# Designing an antibody Fv against Csm2

The target is the CRISPR system Cms protein Csm2 from Epsilonproteobacteria.

Target sequence: MIVLNLKEDKELLNETAKEWAEKIKRTKKTQVRNFYDKVLELEEKIKKEDFDDVLPFIKMLNSKVAYAVNRRVASREFQEMIESCIKQIDTKEKFNTFKLFFEAVIGFYKGE

Starting Fv, numbered sequentially along each chain: VH: EVKLQESGPSLVKPSQTLSLTCSVTGDSITRRKWSWIRQFPGNRLEYMGFVKDSDRNFYNPSLKSRISITRDTSKNQYYLDLNSVTTEDTAVYYCANRWLEYWGQGTTVTVSS VL: DIELTQSPATLSVTPGNSVSISCRASQSVRYGFFNALLFWYQQKSHESPRLLIKYASMLESGIPSRFSGSGSGTDFTLSINSVETEDLAVYFCQQGYPALATFGGGTKLEIK

In silico complex, binder last:
């Protein structure tokens, strides 16, 4: 279970991220990075626009990952990771924590 | 389930202020931006603006001198005030969320002497 | 303001046939890696508009799969495959970029 709160999970950016990097290893690295690039684009938008206006597009990551799984270019574990995080994101702070977590997962990632 | 309901007068005299209320149930009014839209005879739709709080409101420039959209968080309602109305303001008025996903049923307002 | 031009103004169709409705924007309504801030609505007589398609191509939950949307940039299409008698309505496109929403003039779909 992913908790996007560094006070509640002090290992979020370390052991939790490492565990999830292993769980998503069946999703190719290029696909994982493609999704992280979408997160980076959303980060730029929340800096310049009202968070409430960007939030629907943050939630669209769920439909993007579902489509990738249906096309068999992403694993169910990757979908689980994304959906578990997006469900928690209702503030800019939670989004920023998600970005840091995703970055940490990529840092530990060893798949192809 | 989010529901929106318009209420207010169905007849307003020219030069007066049209005042409408939207009652929101199923969600807190503080969580979203909330819009007013009107539909003229002949089906043309016009976006009037949205409210969030005093710093994050938006008004259609064509209405900016006459329109005010406000909210009351304790009643979970938001309001339209349109000043100095003419017969050209006769329309069906709708409330909706920012992204126009949830619409009220609409209320017909006629501006006539 | 972004002007939306719909064509045709009126369509007449026999049930079971397919139709397309065009919406053209006076300038691009693209939003990042998403298609566009372009929406399609159905309005039956004496009812409020009902959202069919969001972000140019995403079917709203509960809408029959015979409805679809396509296009990008400035040119968009609503398609209805195998029209049913219940599809009698006026159809509108709408854009929300940047803050001022604007609507197309509507297309009346008549059933023969």
């Amino acid at each position: 279970m992913i908790v996007l709160n560094l006070k509640e999970d002090k290992e979020l950016l370390n052991e939790t991220a490492k565990e999830w990097a292993e769980k998503i290893k069946r999703t190719k690295k290029t696909q994982v990075r493609n999704f992280y690039d979408k997160v980076l684009e959303l980060e730029e938008k929340i800096k310049k626009e009202d968070f409430d206006d960007v939030l629907p597009f943050i939630k669209m990551l769920n439909s993007k990952v579902a489509y990738a799984v249906n096309r068999r270019v992403a694993s169910r574990e990757f979908q689980e990771m994304i959906e578990s995080c997006i469900k928690q994101i209702d503030t800019k702070e939670k989004f920023n924590t998600f970005k840091l977590f995703f970055e940490a997962v990529i840092g530990f990632y060893k798949g192809e | 389930e989010v529901k929106l309901q318009e209420s207010g007068p169905s007849l307003v005299k020219p030069s007066q202020t049209l005042s409408l209320t939207c009652s929101v149930t199923g969600d807190s009014i503080t969580r979203r931006k909330w819009s007013w839209i009107r539909q003229f005879p002949g089906n043309r739709l016009e976006y009037m603006g949205f409210v969030k709080d005093s710093d994050r409101n938006f008004y259609n420039p064509s209405l900016k001198s006459r329109i005010s959209i406000t909210r009351d968080t304790s009643k979970n309602q938001y309001y339209l005030d349109l000043n100095s109305v003419t017969t050209e303001d006769t329309a069906v008025y709708y409330c909706a969320n920012r992204w126009l996903e949830y619409w009220g049923q609409g209320t017909t307002v006629t501006v006539s002497s | 303001d972004i002007e939306l031009t719909q064509s045709p103004a009126t369509l007449s169709v026999t049930p079971g046939n397919s139709v397309s409705i065009s919406c053209r924007a006076s300038q691009s309504v693209r939003y990042g890696f998403f298609n566009a801030l372009l929406f399609w609505y159905q309005q039956k007589s004496h009812e409020s508009p009902r959202l069919l398609i969001k972000y140019a191509s995403m079917l709203e939950s509960g809408i029959p799969s015979r409805f679809s949307g396509s296009g990008s940039g400035t040119d968009f299409t609503l398609s209805i495959n195998s029209v049913e008698t219940e599809d009698l309505a006026v159809y509108f496109c709408q854009q929300g970029y940047p803050a001022l929403a604007t609507f197309g003039g509507g297309t009346k779909l008549e059933i023969k």

All structures and binding outcomes here are predictions about the interface, and none has been checked by experiment.

## Round 1

Q: Heavy K33 forms salt bridges with target D50 and D53, and heavy R56 with D50. Light Y31 lies against target K45, E49 and F57, hydrogen bonding to E49. What does heavy K33Y/R56T with light Y31R do?

A: It comes out behind the starting design in the prediction, with no reliable pose. Removing positive charges beside aspartates may be costly, but the edits cannot be separated. The start remains the current lead.

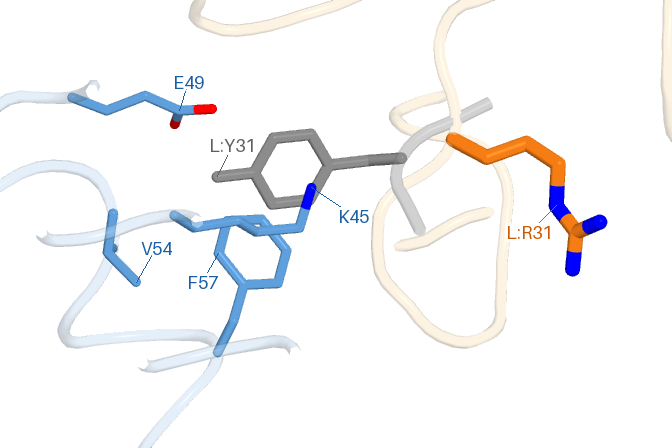
Light Y31R overlaid on the earlier pose, with the old side chain gray, the new one orange and target K45, E49, V54 and F57 blue. The close-ups each come from a single predicted structure, whose polar contacts are dashed; some don't hold up in repeat predictions, and the text doesn't count them.

## Round 2

Q: What if heavy K33S alone replaces the lysine that pairs with target D50 and D53?

A: The predicted effect is negative, and the placement of the Fv is uncertain. Serine is short and neutral, so this acidic patch probably needs lysine's charge, reach or both.

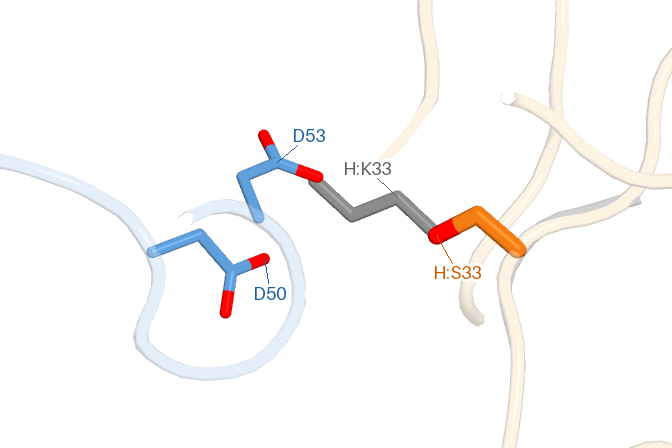
Heavy K33S overlaid on the earlier pose, beside target D50 and D53.

## Round 3

Q: Light F34 rests on target L42, F57 and M60, light Y31 also covers F57, and heavy R56 pairs with target D50. How does heavy R56Y with light Y31V/F34T fare?

A: It is predicted to destabilize the complex, and no dependable pose emerges. Valine and threonine may be too small to cover the hydrophobic patch, though the lost arginine could also matter.

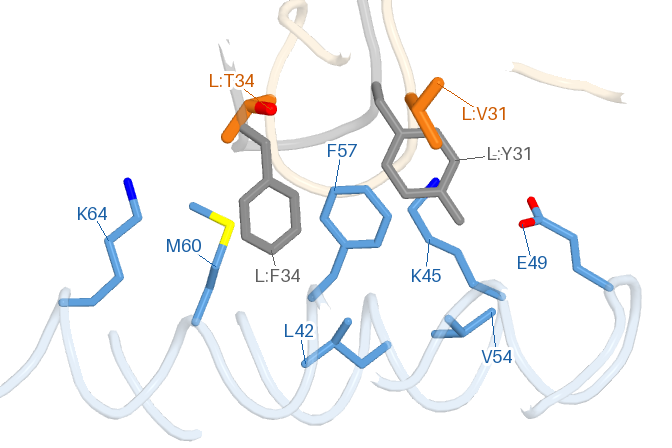
Light Y31V/F34T overlaid on the earlier pose, near target L42, K45, F57 and M60.

## Round 4

Q: Light F33 touches target K38, E41, L42 and K64, while light F34 and Y55 share target F57 and M60. What follows from light F33Y/F34K/Y55L?

A: The variant falls behind in the prediction and cannot be placed with confidence. Burying lysine among nonpolar side chains is usually costly, which makes light F34K a suspect, although it is not tested alone.

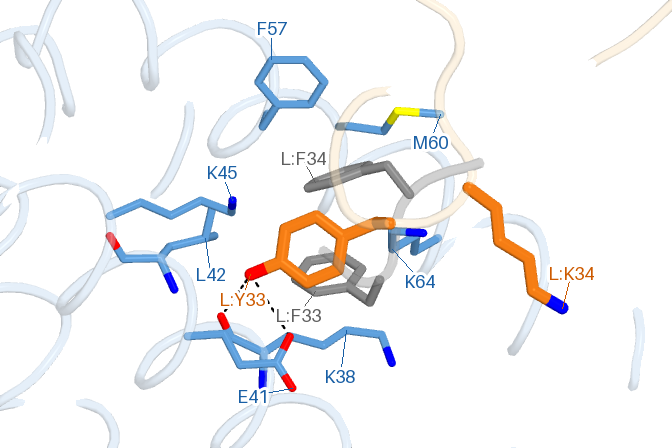
Light F33Y/F34K with target K38, E41, L42, F57 and M60.

## Round 5

Q: Light Y31E puts glutamate where a ring meets target K45, E49 and F57. How does the complex respond?

A: The edit is predicted to destabilize it, leaving the pose unresolved. Glutamate could pair with target K45, but it probably covers F57 poorly and may repel E49.

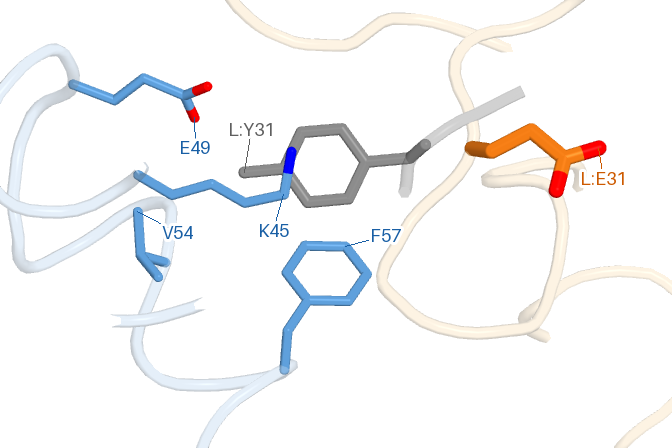
Light Y31E overlaid on the earlier pose, among target K45, E49, V54 and F57.

## Round 6

Q: Light G32 only grazes target E41 and K45, while light F34 sits on target L42, F57 and M60. What comes of light G32R/F34I?

A: The predicted effect is negative, with no trustworthy pose to inspect. Isoleucine is hydrophobic but may not substitute for a flat ring, or arginine may fit poorly where glycine sits.

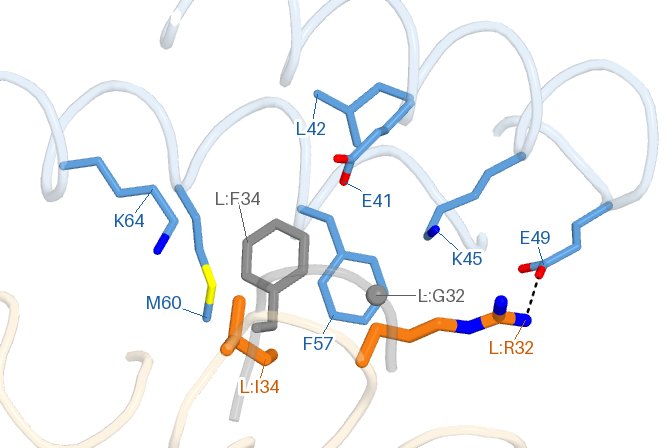
Light G32R/F34I with target E41, L42, K45, F57 and M60.

## Round 7

Q: Light G32W/Y55F enlarges the same glycine and removes the hydroxyl from the tyrosine on target F57 and M60. Which way does the prediction move?

A: This pair comes out behind, and its binding geometry is unclear. Crowding by tryptophan and loss of the hydroxyl are both possible causes. The starting design is still the current lead.

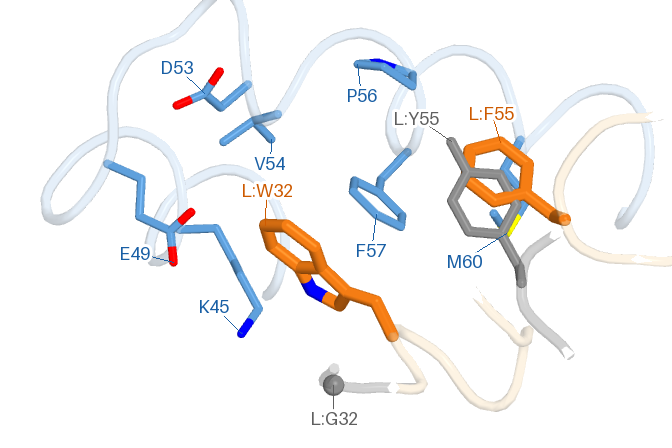
Light G32W/Y55F with target K45, E49, P56, F57 and M60.

## Round 8

Q: Light G32 skims target E41 and K45, and light F33 lies against target K38, E41, L42 and K64. What happens with light G32K/F33D?

A: It comes out far ahead in the prediction and becomes the current lead. Light K32 settles against target E41. Light D33 forms a salt bridge with target K38 and a backbone hydrogen bond to K64, despite sitting near the like charge of E41.

The pose also shifts. Heavy R31 and R32 gain salt bridges with target D90 and D52, respectively, while heavy K52 leaves target D52 and light Y31 leaves target E49. Charged residues plausibly suit this charged edge of the site, but neither edit can be credited alone, and the distant changes may contribute.

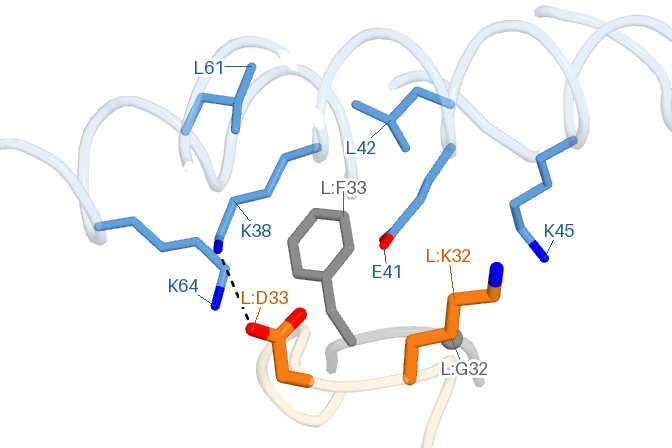
Light G32K/F33D with target K38, E41, L42, K45 and K64.

## Round 9

Q: In the shifted pose, light M58 just brushes target N62 and S63. What does light M58E change?

A: The predicted effect is about neutral, and the edit is not kept. Glutamate makes only glancing contact with target S63, while light K32 gains a salt bridge with target E41. The methionine probably contributes little here.

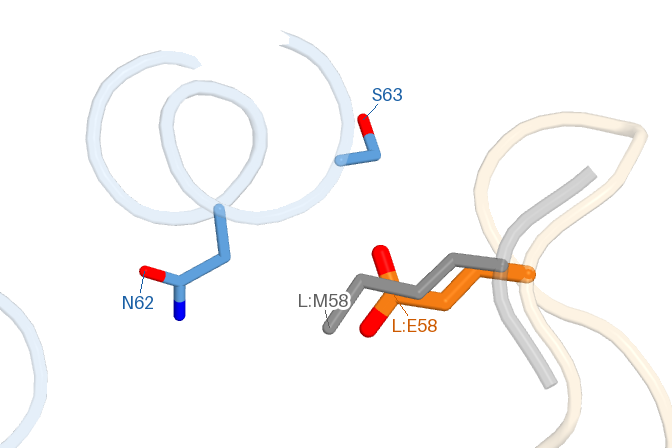
Light M58E beside target N62 and S63.

## Round 10

Q: Light Y55 now lies across target P56, K59 and M60. How does light Y55R fare?

A: It is predicted to destabilize the complex severely, and no reliable pose remains. Arginine likely matches this largely nonpolar surface less well than a ring does, and it brings positive charge toward target K59.

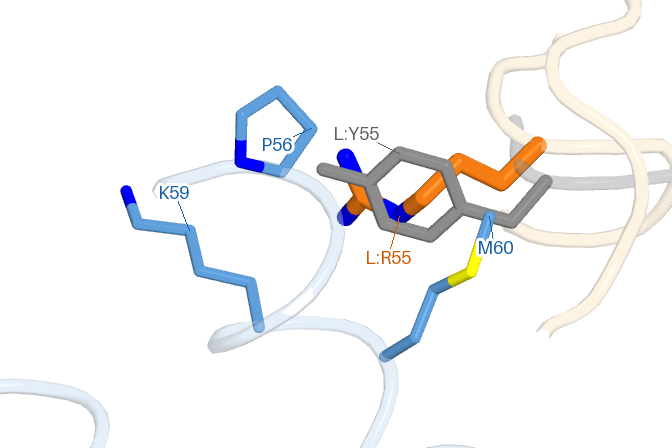
Light Y55R with target P56, K59 and M60.

## Round 11

Q: Light Y97 hydrogen bonds to target K45 and leans on F57. What is the effect of light Y97G?

A: The predicted effect is strongly negative. Glycine makes no lasting target contact, light Y31 slips off target K45, and hydrogen bonds from heavy R32 to target D90 and light D33 to target K64 disappear. Such scattered losses suggest that the tyrosine supports the surrounding loops, or that glycine loosens its own.

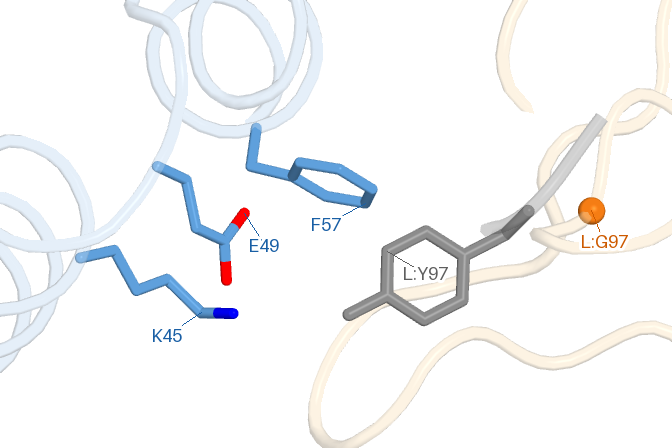
Light Y97G with target K45, E49 and F57.

## Round 12

Q: Light K32 touches target E41, and light D33 pairs with target K38. What if light K32N/D33T makes both neutral but polar?

A: The design drops far behind in the prediction and has no convincing pose. Polarity alone seems insufficient here, pointing to the charge or shape of at least one of the pair.

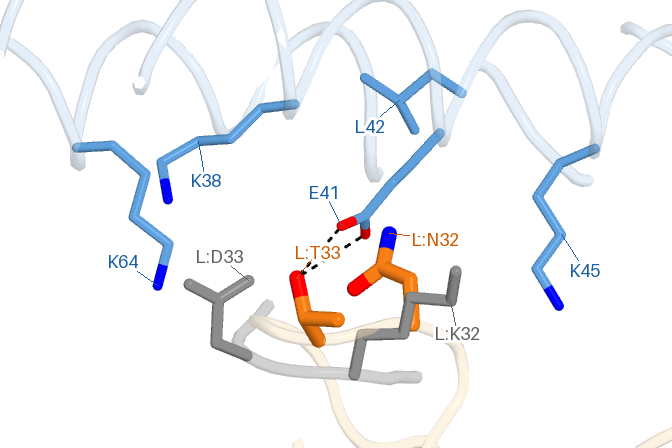
Light K32N/D33T with target K38, E41, L42, K45 and K64.

## Round 13

Q: Light Y31 and Y97 both meet target K45 and F57, and light Y55 covers target P56, K59 and M60. What does light Y31V/Y55L/Y97P do?

A: A large destabilization is predicted, with the pose left in doubt. Smaller aliphatic side chains probably cannot replace the broad aromatic surfaces, and proline may also distort its loop.

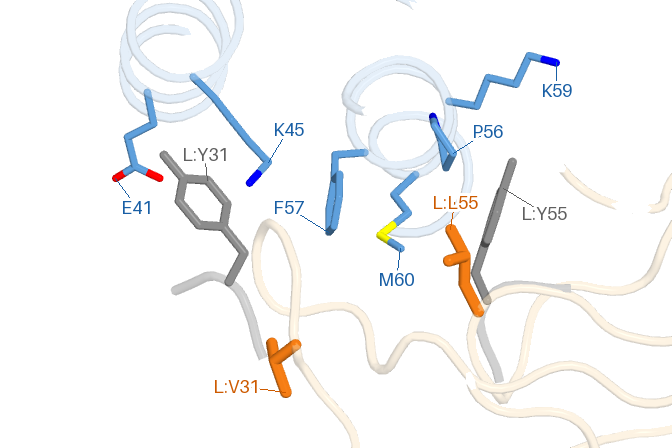
Light Y31V/Y55L overlaid on the earlier pose, near target K45, P56, F57, K59 and M60.

## Round 14

Q: Light P98, in CDR-L3, has no persistent contact with the target. Does light P98K make a difference?

A: It is predicted to stabilize the complex and joins the current lead. The lysine makes no steady contact either, but light K32 gains a salt bridge with target E41, light F34 reaches that same glutamate, and light M58 settles on target S63.

The benefit is probably indirect, perhaps through a change in loop shape. Light Y97 loses its contacts with target K45 and F57, so those contacts alone are unlikely to explain round 11.

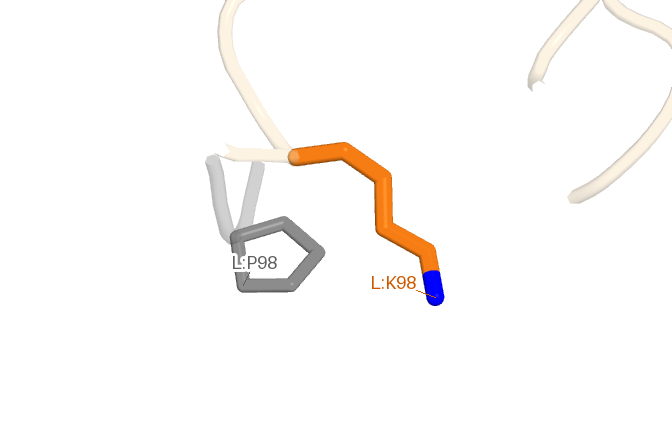
Light P98K, with no target residue near enough to draw.

## Round 15

Q: Light Y55G removes the side chain resting on target P56, K59 and M60. What results?

A: The variant comes out behind in the prediction. Glycine scarcely reaches target M60, and contacts vanish between heavy E101 and target K59, light F34 and target E41, and light L37 and target P56. Together with round 10, this suggests that the ring fills a space that neither glycine nor arginine suits.

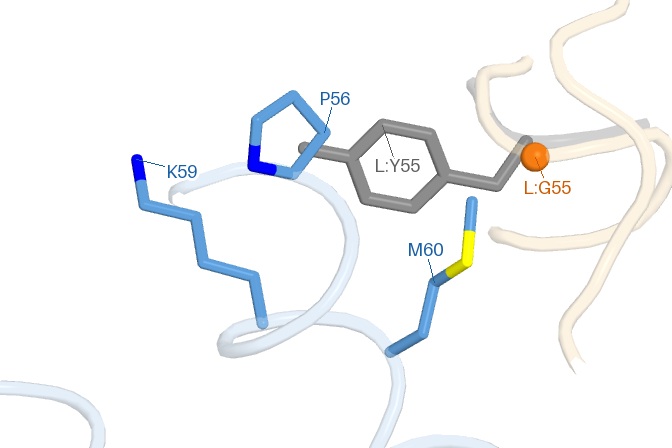
Light Y55G beside target P56, K59 and M60.

## Round 16

Q: Light N35 also sits against target M60. How does light N35G compare with the current lead?

A: The two are roughly level in the prediction, so asparagine stays. Glycine only grazes target M60, light F34 loses that residue, and light M58 loses target S63. Heavy E101 parts from target K59, and light R30 nears the like charge of target K64. The contacts do not explain why this costs so little.

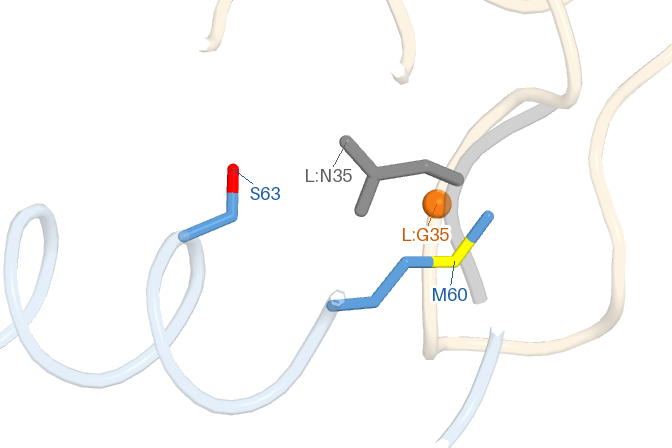
Light N35G with target M60 and S63.

## Round 17

Q: Heavy K52, heavy F58 and light A99 have no steady target contacts in the current lead. What does heavy K52Y/F58Y with light A99K bring?

A: The predicted effect is positive, and all three edits are carried forward. Heavy Y52 just brushes target D50, the other two still make no lasting contact, and heavy R98 loses its salt bridge with target D53. These contacts do not account for the gain, and no single edit can claim it.

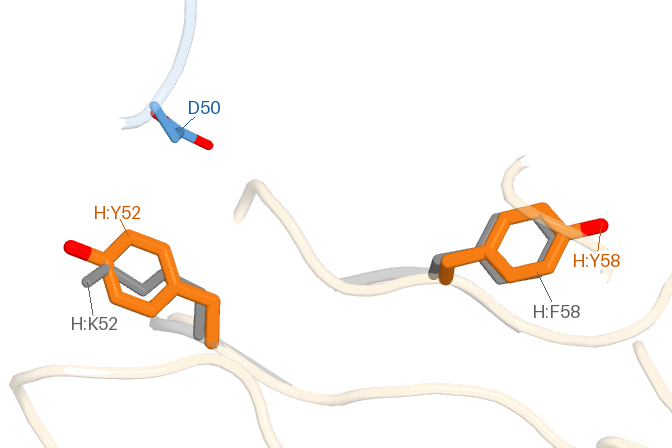
Heavy K52Y/F58Y near target D50.

## Round 18

Q: Heavy K33 now forms salt bridges with target D50 and D53 and a backbone hydrogen bond to D52. How does heavy K33S fare in this setting?

A: It is predicted to destabilize the complex and is dropped. Serine hydrogen bonds to target D52, heavy Y52 engages target D53, and heavy R98 replaces heavy R32 as the salt bridge partner of target D52. Heavy R56 also loses its packing against target D50. The new contacts apparently cannot make up for a lysine that spans neighboring aspartates, in agreement with round 2.

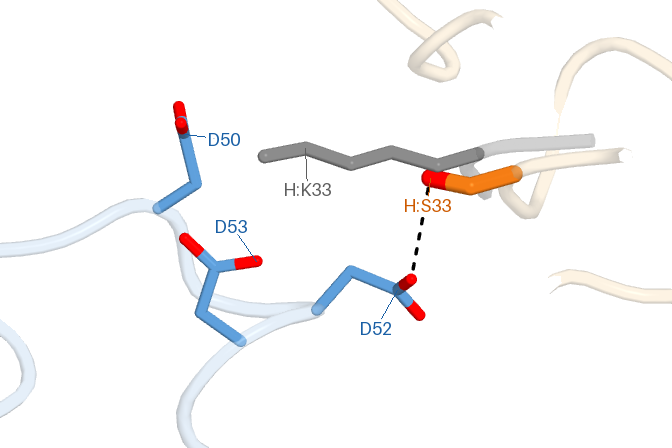
Heavy K33S with target D50, D52 and D53.

## The final design

The best design is the lead from round 17, which comes out far ahead of the start in the prediction and has a confidently modelled interface. It carries heavy K52Y/F58Y and light G32K/F33D/P98K/A99K.

Final sequence: VH: EVKLQESGPSLVKPSQTLSLTCSVTGDSITRRKWSWIRQFPGNRLEYMGFVYDSDRNYYNPSLKSRISITRDTSKNQYYLDLNSVTTEDTAVYYCANRWLEYWGQGTTVTVSS VL: DIELTQSPATLSVTPGNSVSISCRASQSVRYKDFNALLFWYQQKSHESPRLLIKYASMLESGIPSRFSGSGSGTDFTLSINSVETEDLAVYFCQQGYKKLATFGGGTKLEIK

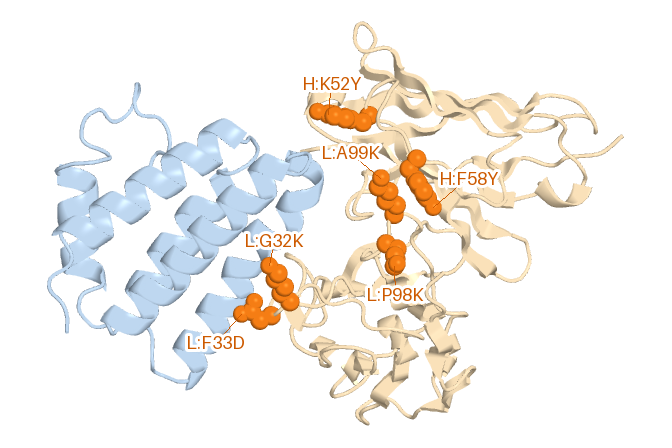
The whole final complex, with the target pale blue, the binder pale orange and side chains that differ from the start as orange spheres.

## What Csm2 wants from a binder

The predictions favor long, positive side chains facing the target's aspartates. Heavy K33 pairs with target D50 and D53, heavy R56 with target D50, heavy R32 with target D52, and heavy R31 with target D90. The evidence is strongest for heavy K33, where serine falls behind in two different settings.

Over the hydrophobic patch of target L42, P56, F57 and M60, they favor rings and other nonpolar side chains: light Y31, F34, L37 and Y55, and heavy W99. Single edits support light Y31 and Y55. Light F34 is changed only alongside other residues, and light L37 and heavy W99 are untested.

Beside that patch, they favor complementary charges, with light K32 facing target E41 and light D33 facing target K38. This pair brings the largest predicted gain. In CDR-L3, light Y97 is preferred to glycine and light K98 to proline, probably for indirect reasons, while light M58 and N35 each tolerate the one substitution tried.

The predictions argue against shortening heavy K33 to serine, neutralizing light K32 and D33 together, or replacing the rings at light Y31, F34, Y55 and Y97 with the small or charged residues tried there.